The nanobody covers a largely helical surface on its target, a polymerase nucleotidyl transferase domain-containing protein from Acidobacteriota. The helices present aromatic and aliphatic side chains, while neighbouring strands and loops add further nonpolar surface, charged groups and exposed backbone.

Target sequence: MQDFILAKRAEIADLCRKHHVRRLSIFGSAVRGDFDPATSDIDLLVEFSPQQVSGYSKNFWALEDSIVRLFGRKVDLIAEGSIKNPYILRRIQEQRQQLYAA

Starting nanobody (VHH) sequence: QVQLQESGGGLVQAGGSLRLSCAVSGSIIDINLMGWYRQAPGKQREFVASIFSDGITDYRDSVKGRFTISRDNAKNTVYLQMNSLKPEDTAVYYCNARGFDSSEPLKVHHYWGQGTQVTVSS

Folding the sequences together gives this model.
Amino acid sequence: MQDFILAKRAEIADLCRKHHVRRLSIFGSAVRGDFDPATSDIDLLVEFSPQQVSGYSKNFWALEDSIVRLFGRKVDLIAEGSIKNPYILRRIQEQRQQLYAA
Amino acid sequence: QVQLQESGGGLVQAGGSLRLSCAVSGSIIDINLMGWYRQAPGKQREFVASIFSDGITDYRDSVKGRFTISRDNAKNTVYLQMNSLKPEDTAVYYCNARGFDSSEPLKVHHYWGQGTQVTVSS
């Protein structure tokens, strides 16, 4: 996991609590070591608390926007339950690293 | 290669209806999120509606109750039913998709269509 992400772990935890996140993980180039500081996006996998039912989509976008502002770069937030392809899901599960758990 | 093709735009009188369609084709293998954005002349592109793969939807407040987003996962197509149209809805409407494709399967990709014009006359 990239050092600049680890340096923001406390701020990530605060955002996750504010947005009712149960689990947040990172995957993609930021965990493989092929991250390009000039061009790479941060790919994040989110699972919200089951109690987060009202305003789900608004909360999702607000969380993504807040993380974009925190890192100053593009962030691609993906809800864990939205991935339907079993090959993609398995590959992500094998490489993901946890940033936050409630 | 992934392509998004919008259709269904046109000229309509205020109070009328239009249905936009956006078909996704190419090497796409999982589409997590689809949506519609719009851009009026001289303005920034703005969010209109989105739909997740599990059917959860979201709308810009000014279109809520008038617009309905839906998707057909078997056809990789998203729709925007626009009712009670107002001159303020006049814009180019862009389809957007976020997901995974076979060329780079552990990276999230964003795709945009070319846009379709919607003009609402008073």

Residues are numbered sequentially along each chain, not by an antibody scheme. In the starting complex, the binder's CDR1 lies mainly along target S82 to I88, CDR2 meets the helix bearing target Y56, S57 and F60, and CDR3 reaches across target F27, D76, I78 and I92. Every structure and binding effect described here is predicted by computation, not measured. Each design makes one swap in the parent sequence, which is the best binder sequence up to that point.

## Design 1: F100→A

When introduced into this binder, F100→A is predicted to impair binding severely. In the parent sequence, this CDR3 phenylalanine rests against target F27, I83, I88 and I92. With alanine, the binder cannot be placed reliably on the target. A methyl group probably leaves too much of this hydrophobic patch uncovered, and F100 is retained.

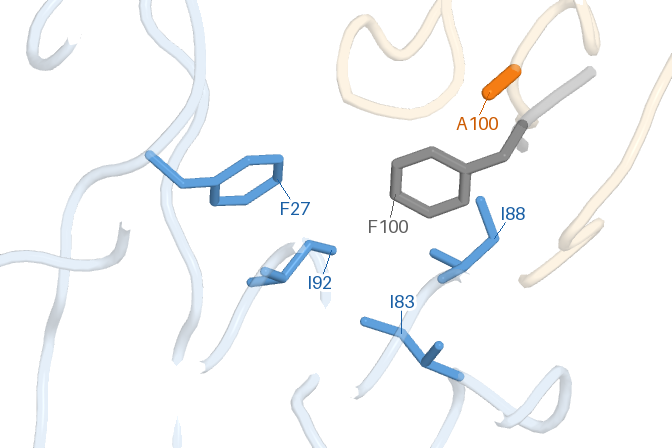
F100→A laid onto the parent's pose beside target F27, I83, I88 and I92, with the old side chain gray, the new one orange and target residues blue. Dashes in these pictures mark polar contacts in a single prediction; only those that persist from model to model count as bonds in the text.

## Design 2: T57→E

Introducing T57→E gives no appreciable shift in predicted binding. Binder T57, in CDR2, hydrogen-bonds through its backbone to target S57, whereas the glutamate only grazes that residue. The bond appears dispensable, and the added charge finds no partner. The parent sequence is unchanged.

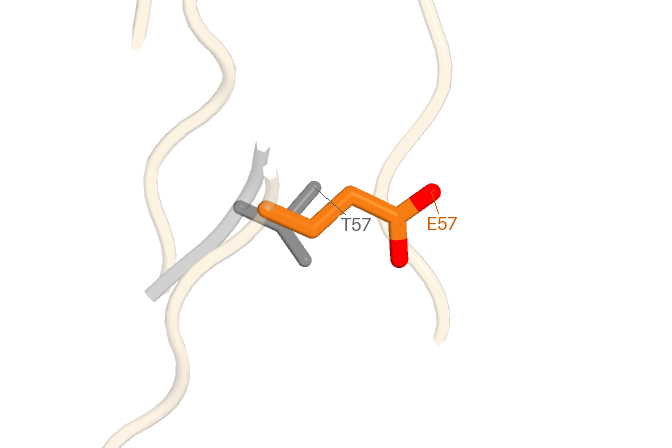
T57→E, with no target residue near enough to be drawn.

## Design 3: D30→L

The D30→L variant looks, by prediction, like a far worse binder than the parent sequence. The CDR1 aspartate lies against target I83 and N85 and hydrogen-bonds to the backbone of target K84 and N85. The variant yields no trustworthy binding geometry, plausibly because a leucine side chain cannot satisfy those polar backbone groups. D30 stays.

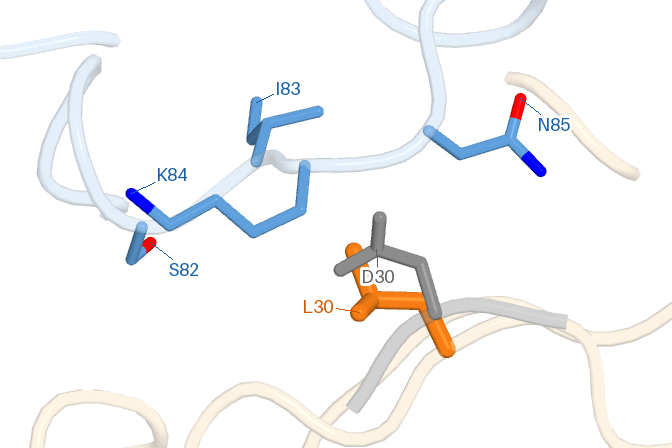
D30→L beside target S82, I83, K84 and N85.

## Design 4: F52→P

Introduced into the parent sequence, F52→P produces no net change in modelled binding. The CDR2 phenylalanine touches target Y56, S57 and F60, of which proline keeps only Y56. Binder L33 replaces binder I56 against target Y56, and binder D54 gains a salt bridge to target K84. These adjustments may offset the missing ring, but the swap is not adopted.

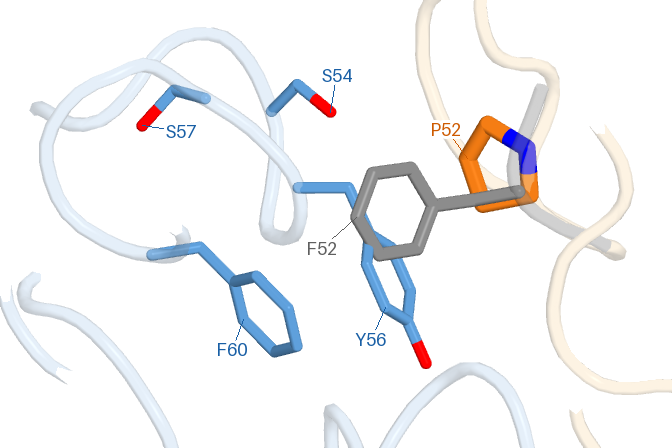
F52→P with target S54, Y56, S57 and F60.

## Design 5: S53→D

Compared with the parent sequence, S53→D produces roughly equivalent predicted binding. The CDR2 serine hydrogen-bonds to the backbone of target S82, while aspartate simply rests against that residue. In CDR3, binder P105 meets target Y87 and the backbone of binder L106 bonds to target R32, which may compensate. The serine is kept.

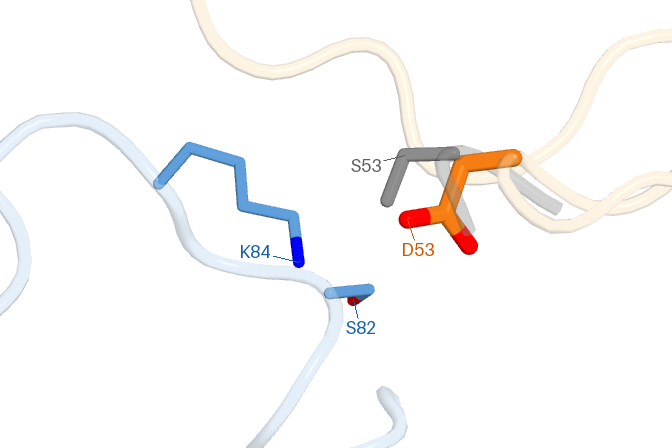
S53→D next to target S82 and K84.

## Design 6: D30→F

In this binder, D30→F impairs predicted binding. As with leucine, no dependable placement on the target emerges, so the new contacts are unknown. An aromatic ring cannot reproduce the aspartate's hydrogen bonds to the backbone of target K84 and N85, which suggests that this CDR1 position needs a polar group. The swap is dropped.

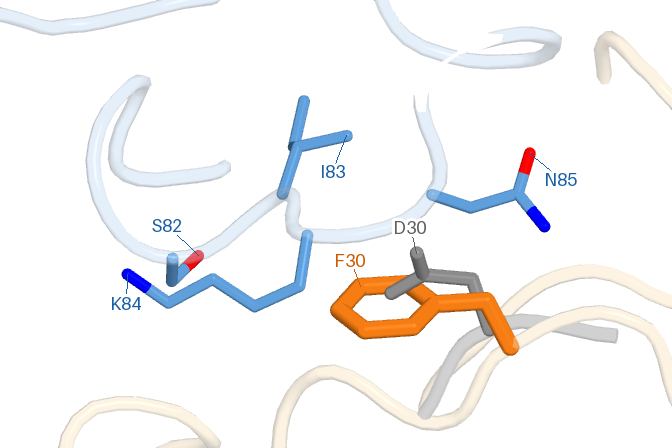
D30→F alongside target S82, I83, K84 and N85.

## Design 7: S53→L

Introducing S53→L brings a decline in computed binding. Leucine contacts target S82 and K84, but the hydrogen bonds from binder S53 and N32 to the backbone of target S82 are lost. Since aspartate gives up the serine's bond without penalty, the likelier problem is nonpolar bulk at a polar spot. The parent sequence stands.

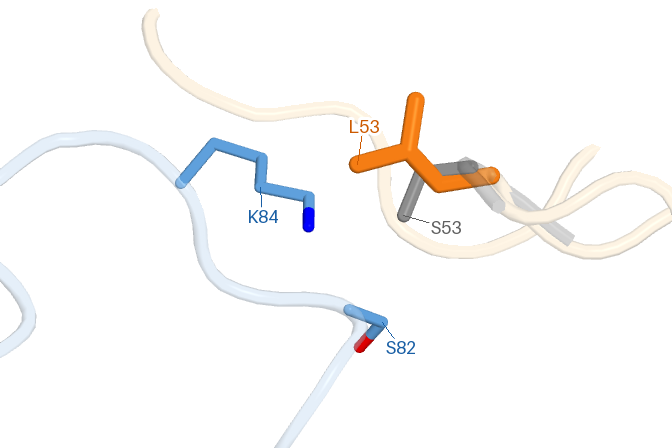
S53→L near target S82 and K84.

## Design 8: D30→Q

The D30→Q variant is predicted to bind neither better nor worse than the parent sequence. Glutamine preserves the contact with target I83 and the bonds to the backbone of target K84 and N85. It also bonds to the backbone of target S82, which binder S53 releases, and binder I29 gains contact with target N85. Hydrogen bonding thus seems to matter more here than negative charge. D30 remains in place.

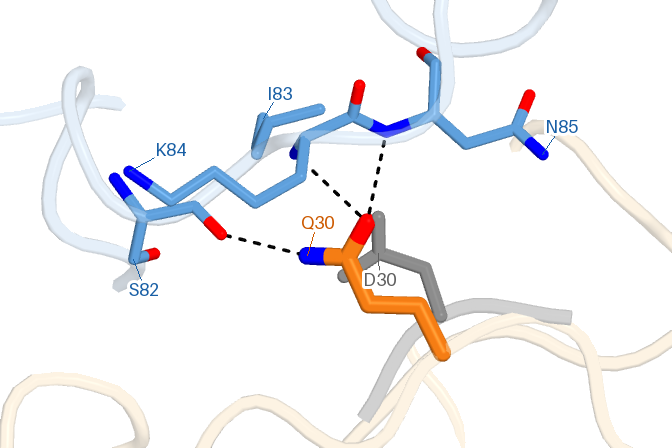
D30→Q with target S82, I83, K84 and N85.

## Design 9: S50→L

Placed in the parent sequence, S50→L produces no net change in expected binding. The CDR2 serine only brushes target W61, whereas leucine settles against target S57. Binder L106 gains contact with target I88 as binder H110 loses it with target K74. The exchanges appear to balance, and the swap is not carried forward.

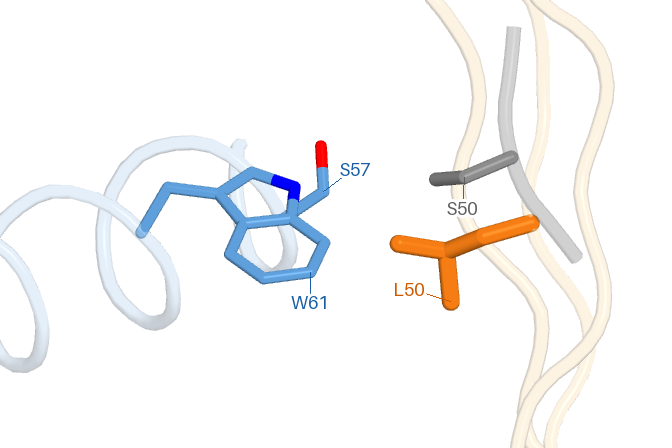
S50→L beside target S57 and W61.

## Design 10: L106→K

Relative to the parent sequence, L106→K produces looser predicted binding. The CDR3 leucine lies against target R91. Lysine maintains that contact but brings its own positive charge close to the arginine's, so repulsion is a likely contributor to the loss. Leucine is retained.

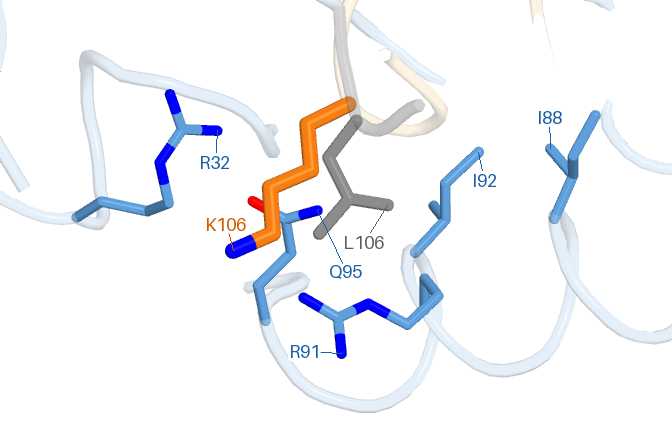
L106→K among target R32, I88, R91, I92 and Q95.

## Design 11: H110→N

When introduced into this binder, H110→N improves predicted binding. The CDR3 histidine presses against target K74 and D76 and hydrogen-bonds to the latter. Asparagine keeps just the hydrogen bond. A compact, neutral amide may serve the target's aspartate without crowding its lysine, although the contacts alone do not explain the gain. N110 enters the parent sequence.

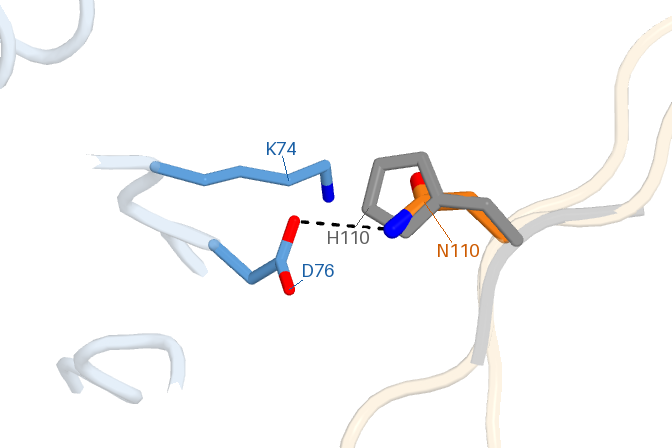
H110→N next to target K74 and D76.

## Design 12: D54→S

Introducing D54→S leaves computed binding about where it is. The CDR2 aspartate makes only glancing contact with target K84, and serine has no persistent partner. The bond from binder N32 to the backbone of target S82 also disappears, with no evident cost. The position appears peripheral, and the swap is set aside.

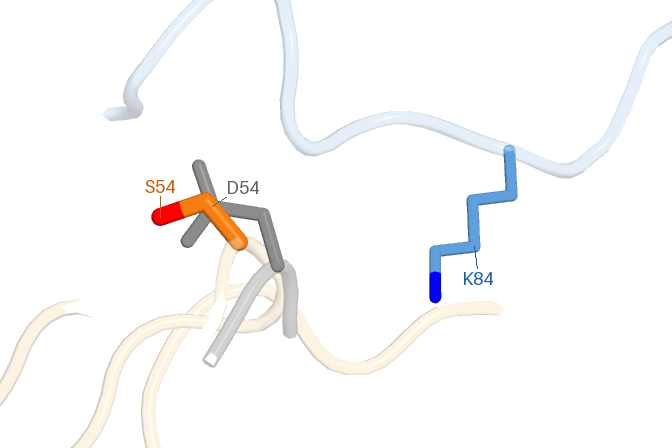
D54→S with target K84.

## Design 13: D101→I

The D101→I variant looks, as modelled, like a better binder than the parent sequence. The CDR3 aspartate has no lasting target contact, and isoleucine only skims target I88. Further along the loop, however, binder P105 now meets target Y87 and R91, and binder L106 reaches target Q95, while binder N32 loses its bond to the backbone of target S82. The benefit may be indirect, with CDR3 settling more closely against the helix. I101 is carried forward with N110.

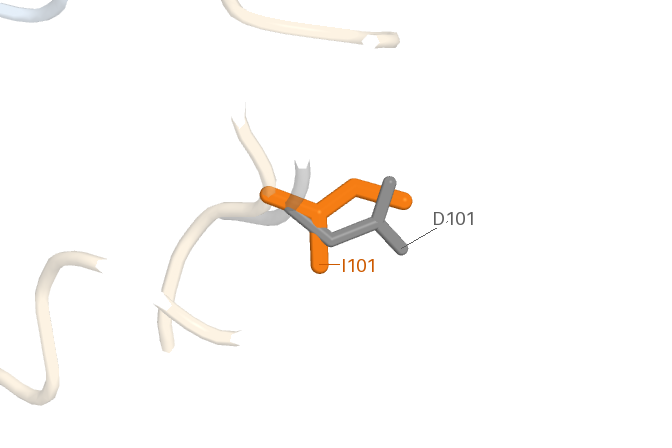
D101→I, with no target residue close enough to appear.

## Design 14: D54→V

Introduced into the parent sequence, D54→V produces no net change in predicted binding. The aspartate now has no regular target partner, and valine makes only marginal contact with target G81, S82 and K84. Binder F52 picks up target S57. As with serine, the result suggests a tolerant site at the rim of the interface. D54 is kept.

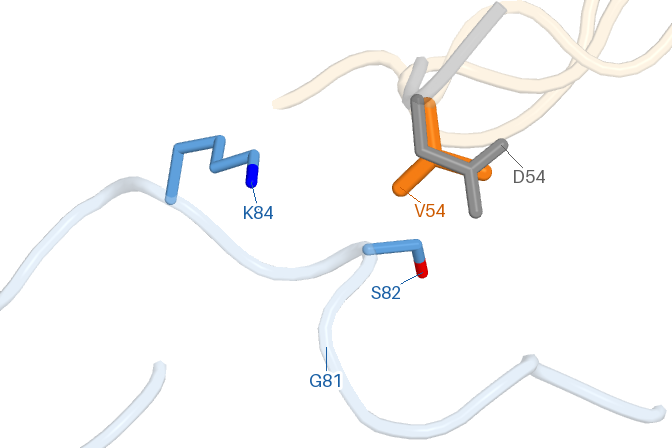
D54→V near target G81, S82 and K84.

## Design 15: L33→K

Compared with the parent sequence, L33→K produces weaker modelled binding. The CDR1 leucine sits against target F60 and W61, whereas lysine holds only the tryptophan. A branched hydrocarbon probably suits these aromatic rings better than a charged group, which is costly to shield from water. The swap is discarded.

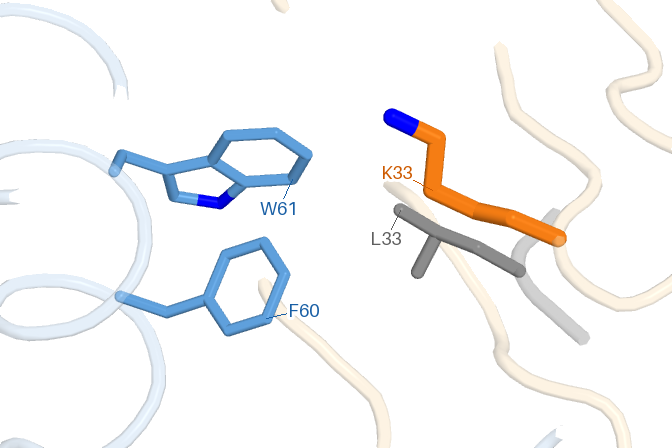
L33→K beside target F60 and W61.

## Design 16: L106→F

In this binder, L106→F is predicted to impair binding greatly. Leucine now contacts target R91, I92 and Q95, and phenylalanine fails to keep I92. Binder F100 also loses target I78, although binder S50 gains a hydrogen bond to target W61. The larger, rigid ring may fit poorly against the helix and disturb neighbouring CDR3 packing. L106 stays.

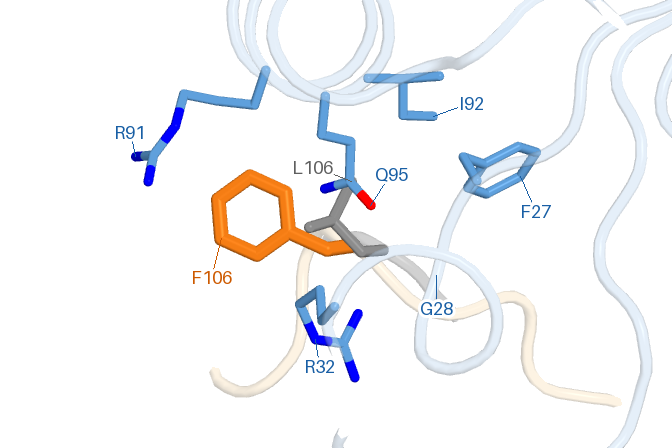
L106→F among target F27, G28, R32, R91, I92 and Q95.

## Design 17: L106→N

Introducing L106→N gives a decline in expected binding. Asparagine stays against target R91 and Q95, hydrogen-bonds to the latter and bonds through its backbone to target R32, while binder F52 gains target S57. Contact with target I92 is again missing. The added polar bonds apparently do not repay the loss of leucine's nonpolar fit, and the parent sequence is unchanged.

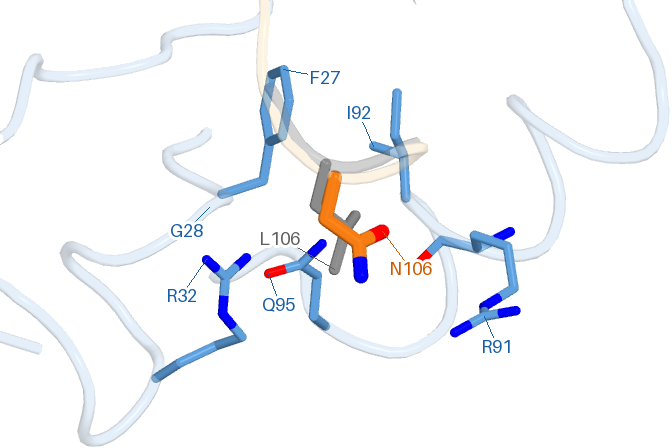
L106→N with target F27, G28, R32, R91, I92 and Q95.

## Design 18: F100→L

The F100→L variant is predicted to be a worse binder than the parent sequence. Leucine retains target I83 and I88 but gives up the ring's contacts with target F27, I78 and I92. Binder P105 also leaves target Y87, while binder F52 gains target S57. Together with the alanine result, this suggests that the patch needs reach as well as hydrophobicity. F100 is retained.

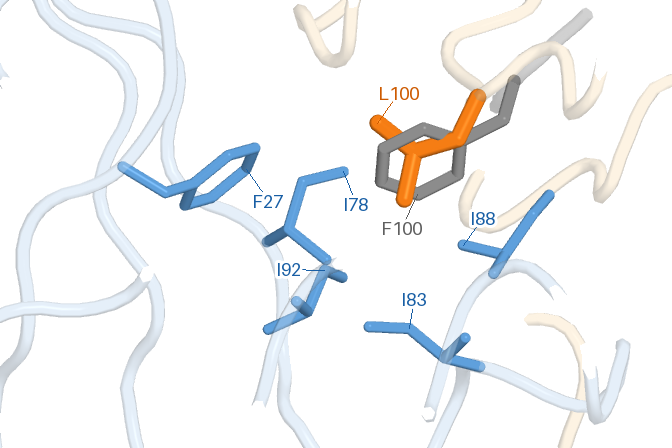
F100→L beside target F27, I78, I83, I88 and I92.

## Design 19: D58→I

Introduced into the parent sequence, D58→I produces a gain in predicted binding. The CDR2 aspartate touches only target S57, whereas isoleucine also engages target Y56, F60 and W61. Binder framework residue F47 joins in against target W61, binder N32 bonds to the backbone of target A79, and binder F52 meets target S82, although binder F100 loses target I83. A nonpolar side chain probably complements this aromatic helix face better than a carboxylate does. The swap is kept.

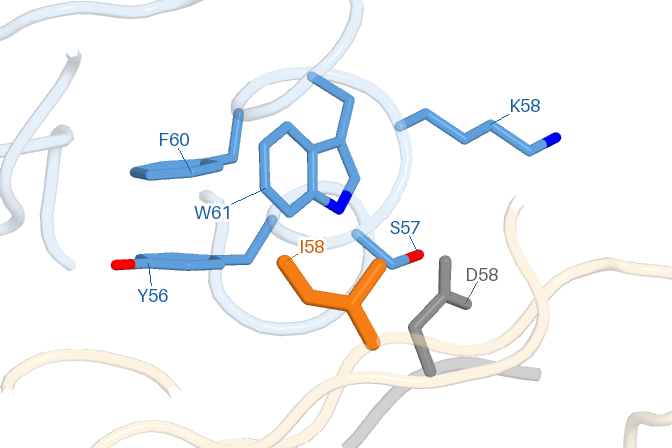
D58→I alongside target Y56, S57, K58, F60 and W61.

## The resulting binder and the target's preferences

The best design overall carries D58→I/D101→I/H110→N. It is predicted to bind far better than the starting nanobody, and its interface is modelled with confidence.

Final sequence: QVQLQESGGGLVQAGGSLRLSCAVSGSIIDINLMGWYRQAPGKQREFVASIFSDGITIYRDSVKGRFTISRDNAKNTVYLQMNSLKPEDTAVYYCNARGFISSEPLKVHNYWGQGTQVTVSS

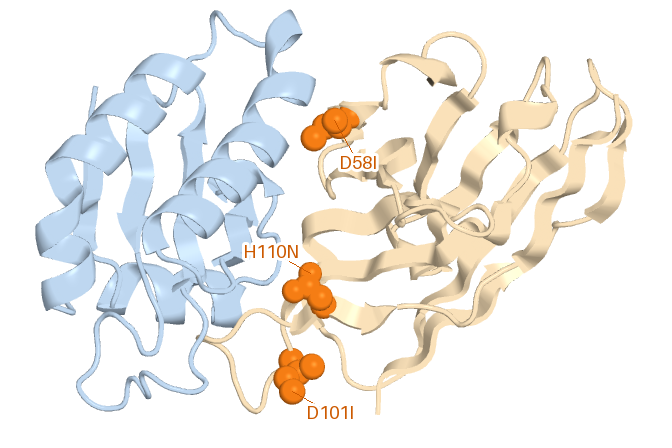
The whole final complex, with the target pale blue, the binder pale orange and the side chains changed by D58→I/D101→I/H110→N as orange spheres.

The predictions favor well-fitted nonpolar side chains over the target's hydrophobic patches. In CDR3, they prefer phenylalanine at binder position 100, spanning target F27, I78, I88 and I92, and leucine at binder position 106, against target R91, I92 and Q95. Isoleucine at binder position 101 seems to help this loop indirectly. On the aromatic face around target F60 and W61, they favor the aliphatic binder residues L33 and I58.

Polar sites call for hydrogen-bonding groups: aspartate or glutamine at binder position 30 for the backbone of target K84 and N85, a small polar residue at binder position 53, and asparagine at binder position 110 for target D76. Binder R98, salt-bridged to target E64 and D76, and binder V108, against target F27, D43, D76 and I78, also carry the final interface, but neither is varied. Binder positions 50, 52, 54 and 57 accept the swaps tried without predicted gain.

The predictions argue against shrinking binder F100, placing bulky hydrophobic residues at binder positions 30 or 53, putting lysine at binder positions 33 or 106, and exchanging binder L106 for an aromatic ring or a polar amide.